# Designing a minibinder against ferrous iron transport protein A

The target is ferrous iron transport protein A from Bacillota.

Target sequence: MTLDQAQRGQVLQIRDIKEQRMRVQALRFGLTPGCTIQCVETLPAGPVIVRRNRQELALGRGLARLVVVEPAAAEDSGRS

Starting binder: MSDAEKRQIAADVAREYPAVDIVIDVRAGTVRLESTNRRDLNRAWQALIDRLQARDPGWIIGKRLLPQ

Co-folded model of the target and the binder:
């Protein structure tokens, strides 16, 4: 899934960032494949807000669509 | 939006919130905000979201609250 589909509170792992320009931008804030981020807020017509390393980042929805993520196991949720 | 307009937006916000450090990188499309003042930090961050990112959604705008 992509970051624009995230819900508030989800912990996500970045799998890929599809475009070179965005990979460079994201690296400035320490975002690379394998990193874990937390979705702090989503606004239907606004940015996706994430937290990483005591920073909060606002990504426009166009950028959020370029970030491929997977749910990190929302720890201890959904145990069988 | 031109590079000069983007820099002017950041300069305007920096003037409105002098307690907030704002570093803009127009080439990278990033802005980094840092302050010890939580209220000013959040207000400056929101202003950049509204004035810059809304018109050019290819930007990442990050904030960090500094310890006192």
């Amino acid at each position: 899934m992509t970051l624009d589909q995230a819900q508030r509170g989800q912990v996500l792992q970045i799998r890929d960032i599809k475009e070179q320009r965005m990979r460079v931008q994201a690296l400035r804030f320490g975002l690379t494949p394998g990193c874990t981020i937390q979705c702090v807020e989503t606004l239907p017509a606004g940015p996706v807000i994430v937290r990483r390393n005591r920073q909060e980042l606002a990504l426009g929805r166009g950028l959020a669509r370029l970030v491929v993520v997977e749910p990190a196991a929302a720890e201890d949720s959904g145990r069988s | 939006m031109s590079d000069a307009e983007k820099r002017q937006i950041a300069a305007d916000v920096a003037r409105e919130y002098p307690a907030v450090d704002i570093v803009i990188d127009v080439r990278a499309g990033t802005v980094r905000l840092e302050s010890t003042n939580r209220r000013d930090l959040n207000r400056a961050w929101q202003a950049l979201i509204d004035r810059l990112q809304a018109r050019d959604p290819g930007w990442i705008i990050g904030k960090r609250l500094l310890p006192q």

All structures and binding effects described here are computer predictions, not measurements.

## Asp25Gln + Gln53Phe

What happens when the binder takes Asp25Gln in its first strand and Gln53Phe in its second helix? Predicted binding is weaker, so the starting design remains the reference. A salt bridge to target Arg28 becomes a hydrogen bond. Phe53 packs more widely, reaching target Pro47 and Leu59, but cannot make glutamine's hydrogen bond to the backbone of target Ala58. Either polar loss could be responsible.

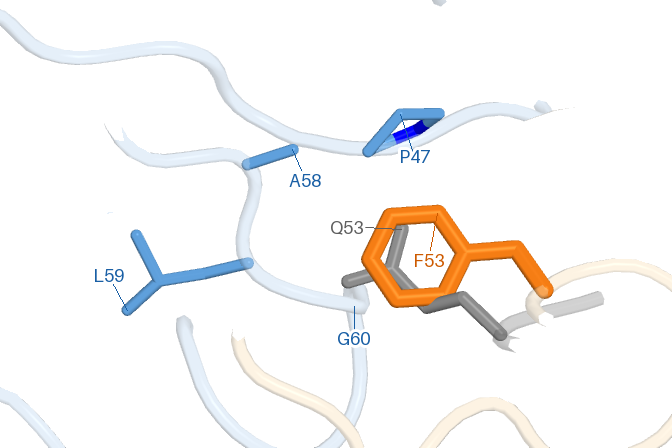
Gln53Phe beside target Pro47, Ala58, Leu59 and Gly60, with the old side chain gray, the new one orange and target residues blue. Dashes in these pictures mark polar contacts in a single prediction; some don't hold up in repeat predictions, and the text doesn't count them.

## Ala28Gln + Trp45Leu

How does a loop change, Ala28Gln, fare with Trp45Leu in the second helix? The mutant is expected to be a much weaker binder and is dropped. Ala28 made a backbone hydrogen bond to target Gln25, and Trp45 lay against target Ile49, Glu56, Leu57 and Ala58. The mutant cannot be placed reliably on the target, so its contacts offer no explanation.

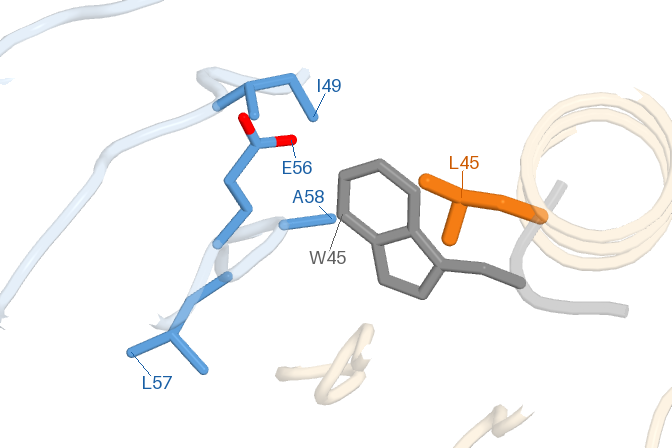
Trp45Leu with target Ile49, Glu56, Leu57 and Ala58.

## Lys63Ser + Arg64Ile

What about replacing two positive residues in the binder's third strand? Lys63Ser + Arg64Ile is predicted to impair binding and is not kept. Ser63 retains the backbone pairing with target Glu56 but loses lysine's salt bridge and packing there, plausibly the main cost. Ile64 rests on target Gln55 as arginine did, and new backbone bonds from binder Leu65 to target Arg54 do not compensate.

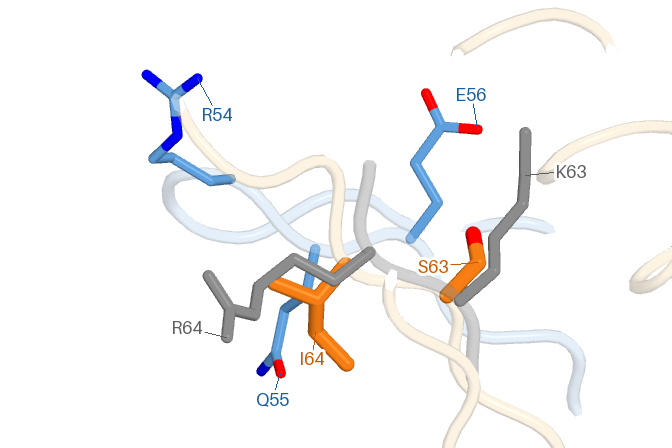
Lys63Ser + Arg64Ile with target Arg54, Gln55 and Glu56.

## Trp59Tyr

What does Trp59Tyr do in the loop before the third strand? The modelled interaction gets stronger, and this mutant becomes the reference. Both rings only graze target Gln25, Ala58, Leu59, Gly60 and Leu63, so the contacts do not account for the gain.

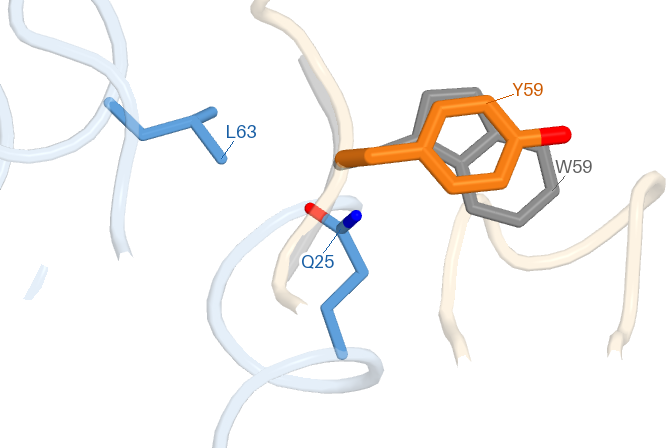
Trp59Tyr near target Gln25 and Leu63.

## Tyr59Phe + Ile61His

Now suppose Tyr59Phe joins Ile61His in the third strand: which way does it go? Predicted binding is far weaker, and the reference stands. His61 keeps the backbone bond to target Ala58 and adds packing, while Phe59 gains a backbone bond to target Gly60. However, binder Gly29 loses its bond to target Gln25, and binder Gln53 loses its hold on target Ala58, suggesting a shift in how the binder sits.

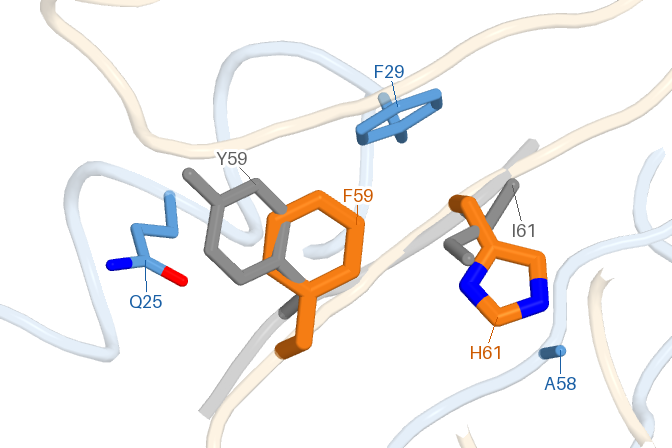
Tyr59Phe + Ile61His with target Gln25, Phe29 and Ala58.

## Trp45Phe + Leu66Arg

How does the binder respond to Trp45Phe in the helix plus Leu66Arg in its tail? The pair is predicted to improve binding, and both changes enter the reference. Phe45 packs only against target Ala58, giving up tryptophan's contacts with target Ile49, Glu56 and Leu57. Neither residue at binder position 66 touches the target consistently. The contacts leave the gain unexplained, and neither change can be credited alone.

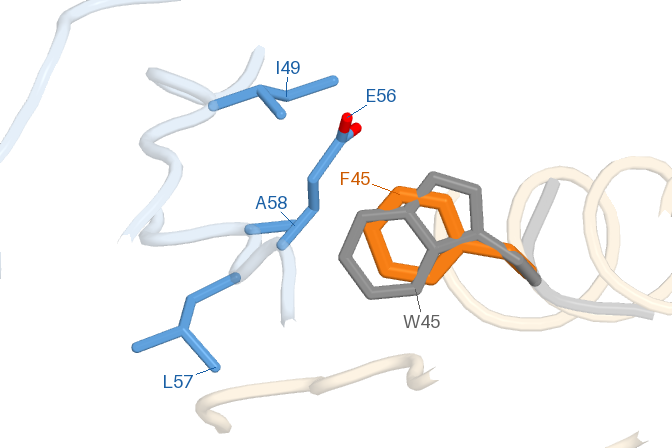
Trp45Phe with target Ile49, Glu56, Leu57 and Ala58.

## Ile61Ala

What if the third strand takes Ile61Ala by itself? The modelled interaction gets much weaker, so isoleucine stays. The backbone bond to target Ala58 survives, but binder Ala28 and Gly29 both lose their bonds to target Gln25. Binder Gln53 switches its hydrogen bond from target Ala58 to target Ala45. Isoleucine favors strands, and its branched side chain may hold the binder in a shape that supports the original contacts.

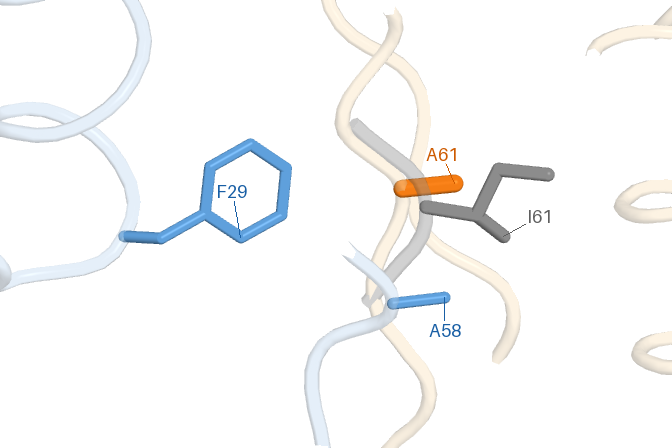
Ile61Ala with target Phe29 and Ala58.

## Arg32Tyr + Arg64Ile

What follows from Arg32Tyr and Arg64Ile, in the second and third strands? This is expected to be a far weaker binder and is set aside. Tyr32 removes a positive charge near target Arg28, still packs on target Phe29 and hydrogen-bonds to target Gln55. Position 64 makes only glancing contact either way. The cost may lie elsewhere: binder Asp25 loses its salt bridge, and binder Gly29 and Gln53 lose their hydrogen bonds.

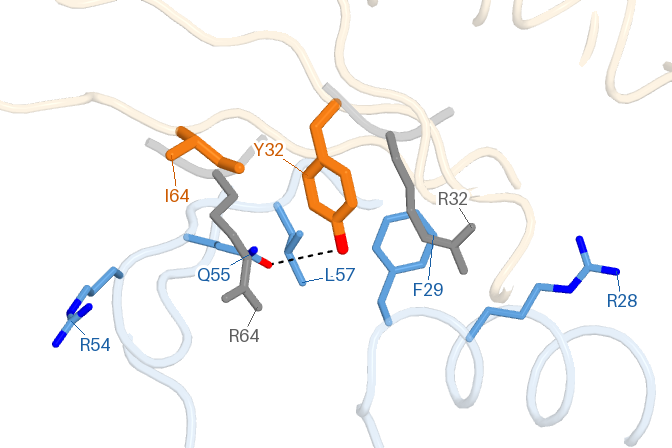
Arg32Tyr + Arg64Ile with target Arg28, Phe29, Arg54, Gln55 and Leu57.

## Thr30His + Ile60Thr

Where do Thr30His and Ile60Thr, also in those strands, take the design? They are predicted to impair binding severely, and neither is retained. His30 adds packing against target Arg28. Ile60 lay against target Gln25, Phe29 and Leu63, whereas Thr60 hydrogen-bonds to that glutamine and trades target Leu63 for Leu59. A smaller, polar side chain probably suits this largely hydrophobic patch poorly, although the histidine may share the blame.

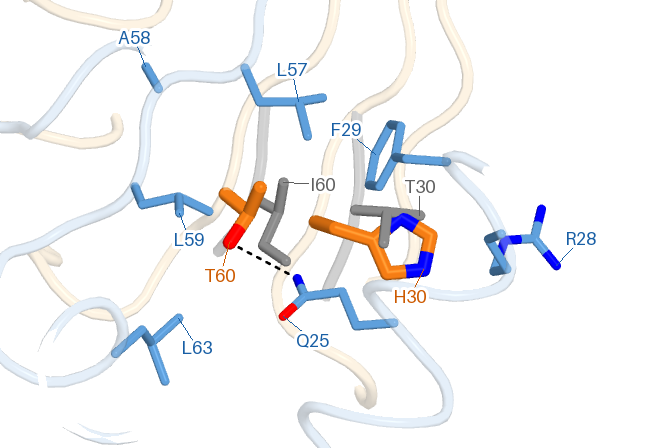
Thr30His + Ile60Thr with target Gln25, Arg28, Phe29, Leu59 and Leu63.

## Arg27Glu

What does a charge reversal, Arg27Glu, do in the loop between the first two strands? Predicted binding is essentially unchanged, and the reference keeps arginine. Arg27 only brushes target Arg21, and Glu27 finds no lasting partner, so the charge here seems to matter little.

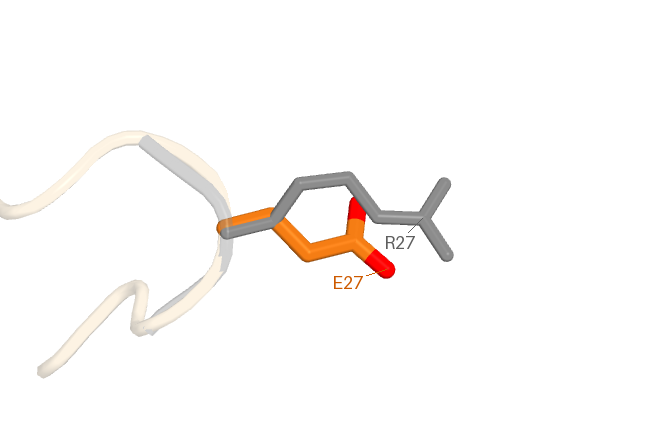
Arg27Glu, with no target residue close enough to be drawn.

## Gly29Arg + Tyr59Phe

And if Gly29Arg, in the second strand, accompanies Tyr59Phe? Predicted binding is stronger, and the mutant becomes the reference. Arg29 keeps glycine's backbone bond to target Gln25, and Phe59 stays at the fringe of the interface, so contacts reveal neither the cause nor which change matters. Since Phe59 is acceptable here, Ile61His becomes the likelier culprit in their earlier pairing.

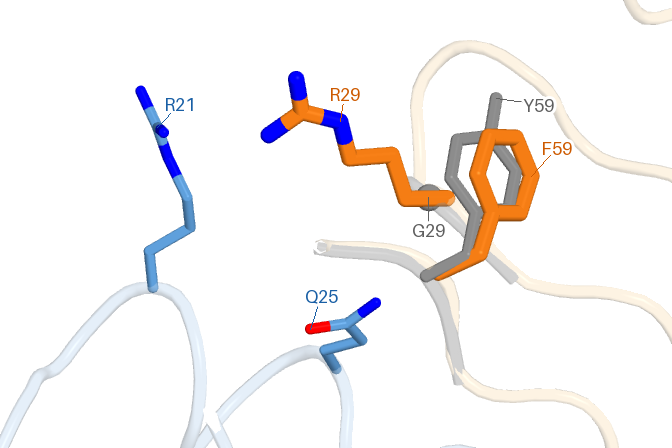
Gly29Arg + Tyr59Phe near target Arg21 and Gln25.

## Pro57Asn

What comes of Pro57Asn in the loop after the second helix? The modelled interaction stays about the same, and the change is not adopted. Both residues merely skim target Gly60 and Leu63, and proline's rigidity appears dispensable.

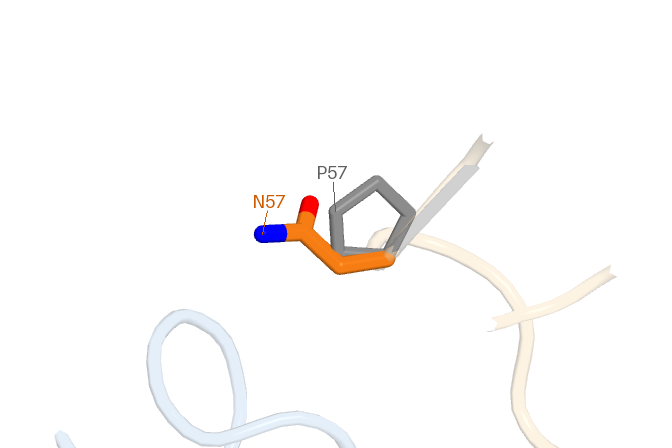
Pro57Asn, with no target residue near enough to show.

## Ile60Ala + Ile61Ser

How does the third strand respond to Ile60Ala + Ile61Ser? Predicted binding is much weaker, so both isoleucines remain. Ala60 scarcely reaches target Gln25, Phe29 and Leu63, where isoleucine packed, while Ser61 preserves the backbone bond to target Ala58. Lost hydrophobic packing is a plausible cause, but shrinking position 61 was already very costly by itself.

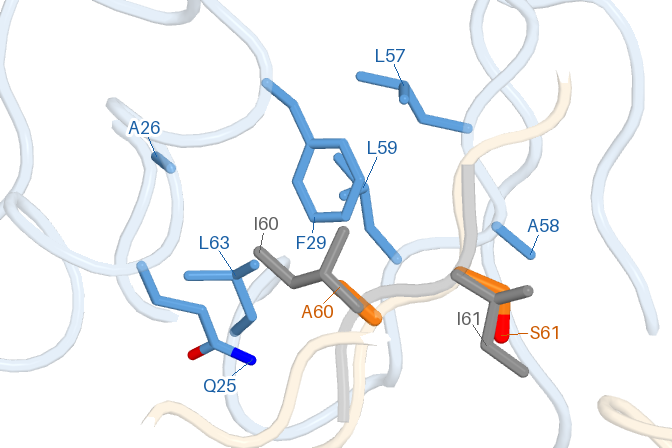
Ile60Ala + Ile61Ser with target Gln25, Phe29, Ala58 and Leu63.

## Ala28Ser

What difference does a hydroxyl make in the binder's loop? Ala28Ser leaves predicted binding about level, and the reference is unchanged. Serine repeats alanine's backbone bond to target Gln25 and its packing on target Arg28, without gaining a partner.

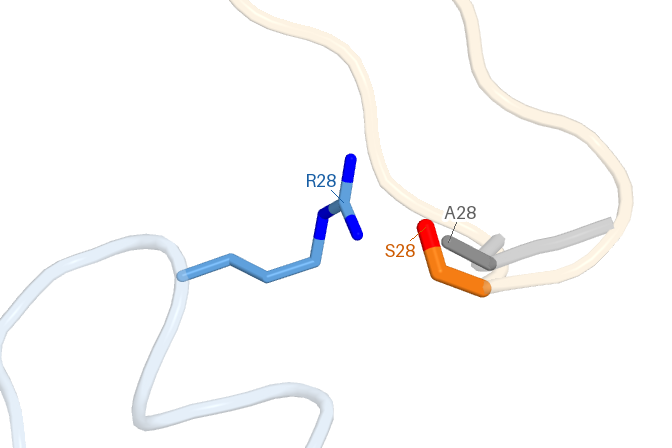
Ala28Ser beside target Arg28.

## Ala28Leu + Phe59Met

What about two loop changes, Ala28Leu + Phe59Met? The mutant is expected to bind about as well as the reference and does not replace it. Leu28 keeps the backbone bond and extends its packing to target Val24 and Gln25, while Met59 remains peripheral. Binder Arg32 trades a hydrogen bond to the backbone of target Arg28 for packing, so gains and losses may cancel.

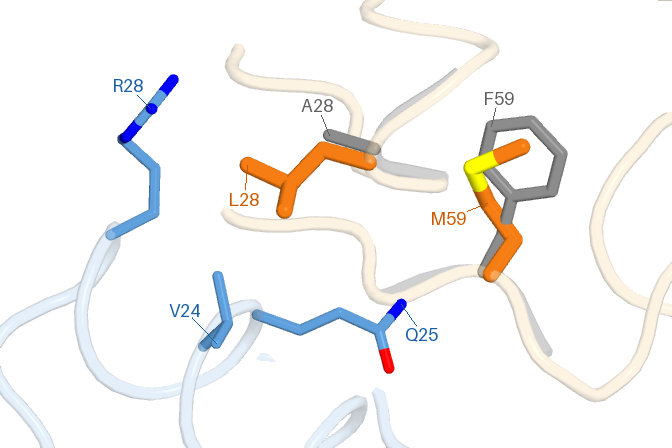
Ala28Leu + Phe59Met with target Val24, Gln25 and Arg28.

## Phe59Leu

How does Phe59Leu fare alone in that loop? The modelled interaction hardly changes, and phenylalanine stays. Leucine makes the same faint contacts with target Gln25, Ala58 and Leu63, although binder Ala28 loses its bond to target Gln25. An aromatic ring appears unnecessary here.

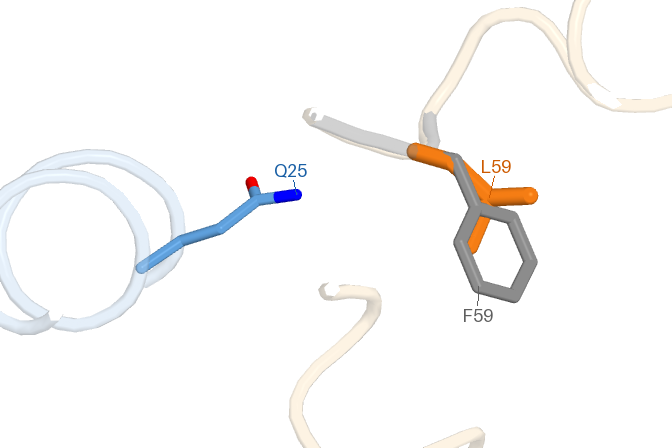
Phe59Leu near target Gln25.

## What the predictions favor

The best design is the Gly29Arg + Tyr59Phe mutant. Relative to the start it carries Gly29Arg + Trp45Phe + Trp59Phe + Leu66Arg, with much stronger predicted binding and a confidently modelled interface.

Final binder: MSDAEKRQIAADVAREYPAVDIVIDVRARTVRLESTNRRDLNRAFQALIDRLQARDPGFIIGKRLRPQ

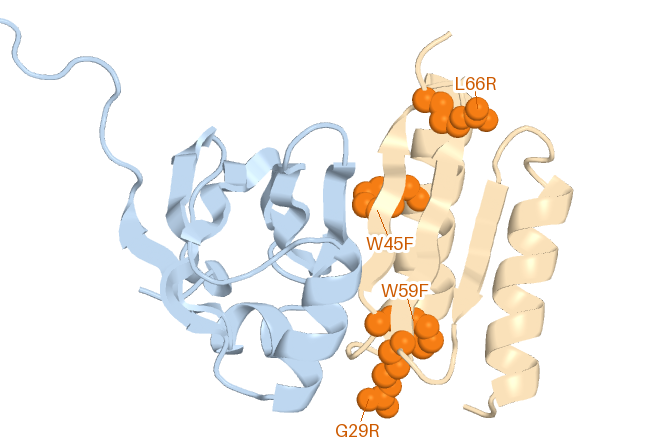
The final complex, with the target pale blue, the binder pale orange and side chains that differ from the start as orange spheres.

The predictions favor a binder strand that pairs with the target's backbone, through Ile61 at target Ala58 and Lys63 at target Glu56. Binder position 61 prefers isoleucine even though its contact is through the backbone. Beside it, hydrophobic Ile60 covers target Phe29 and Leu63, with binder Thr30 and Arg32 also against that phenylalanine. Binder Phe45 and Ile49 supply hydrophobic packing on target Ala58.

Polar contacts complete the site. The favored designs keep an acid at binder position 25 for target Arg28, a base at 63 for target Glu56, and glutamine at 53 for the backbone of target Ala58. The backbones of binder residues 28, 29 and 58 bond to target Gln25. Most of these side-chain preferences rest on paired changes or modelled contacts, so they are less certain than the preference at 61.

Binder positions 27, 28 and 57 tolerate some variation, as does 59, where tyrosine is favored over tryptophan. The predictions argue against small or polar residues at 60 and 61, against giving up either salt bridge, and against extra local contacts that come at the expense of the hydrogen bonds to target Gln25 and Ala58.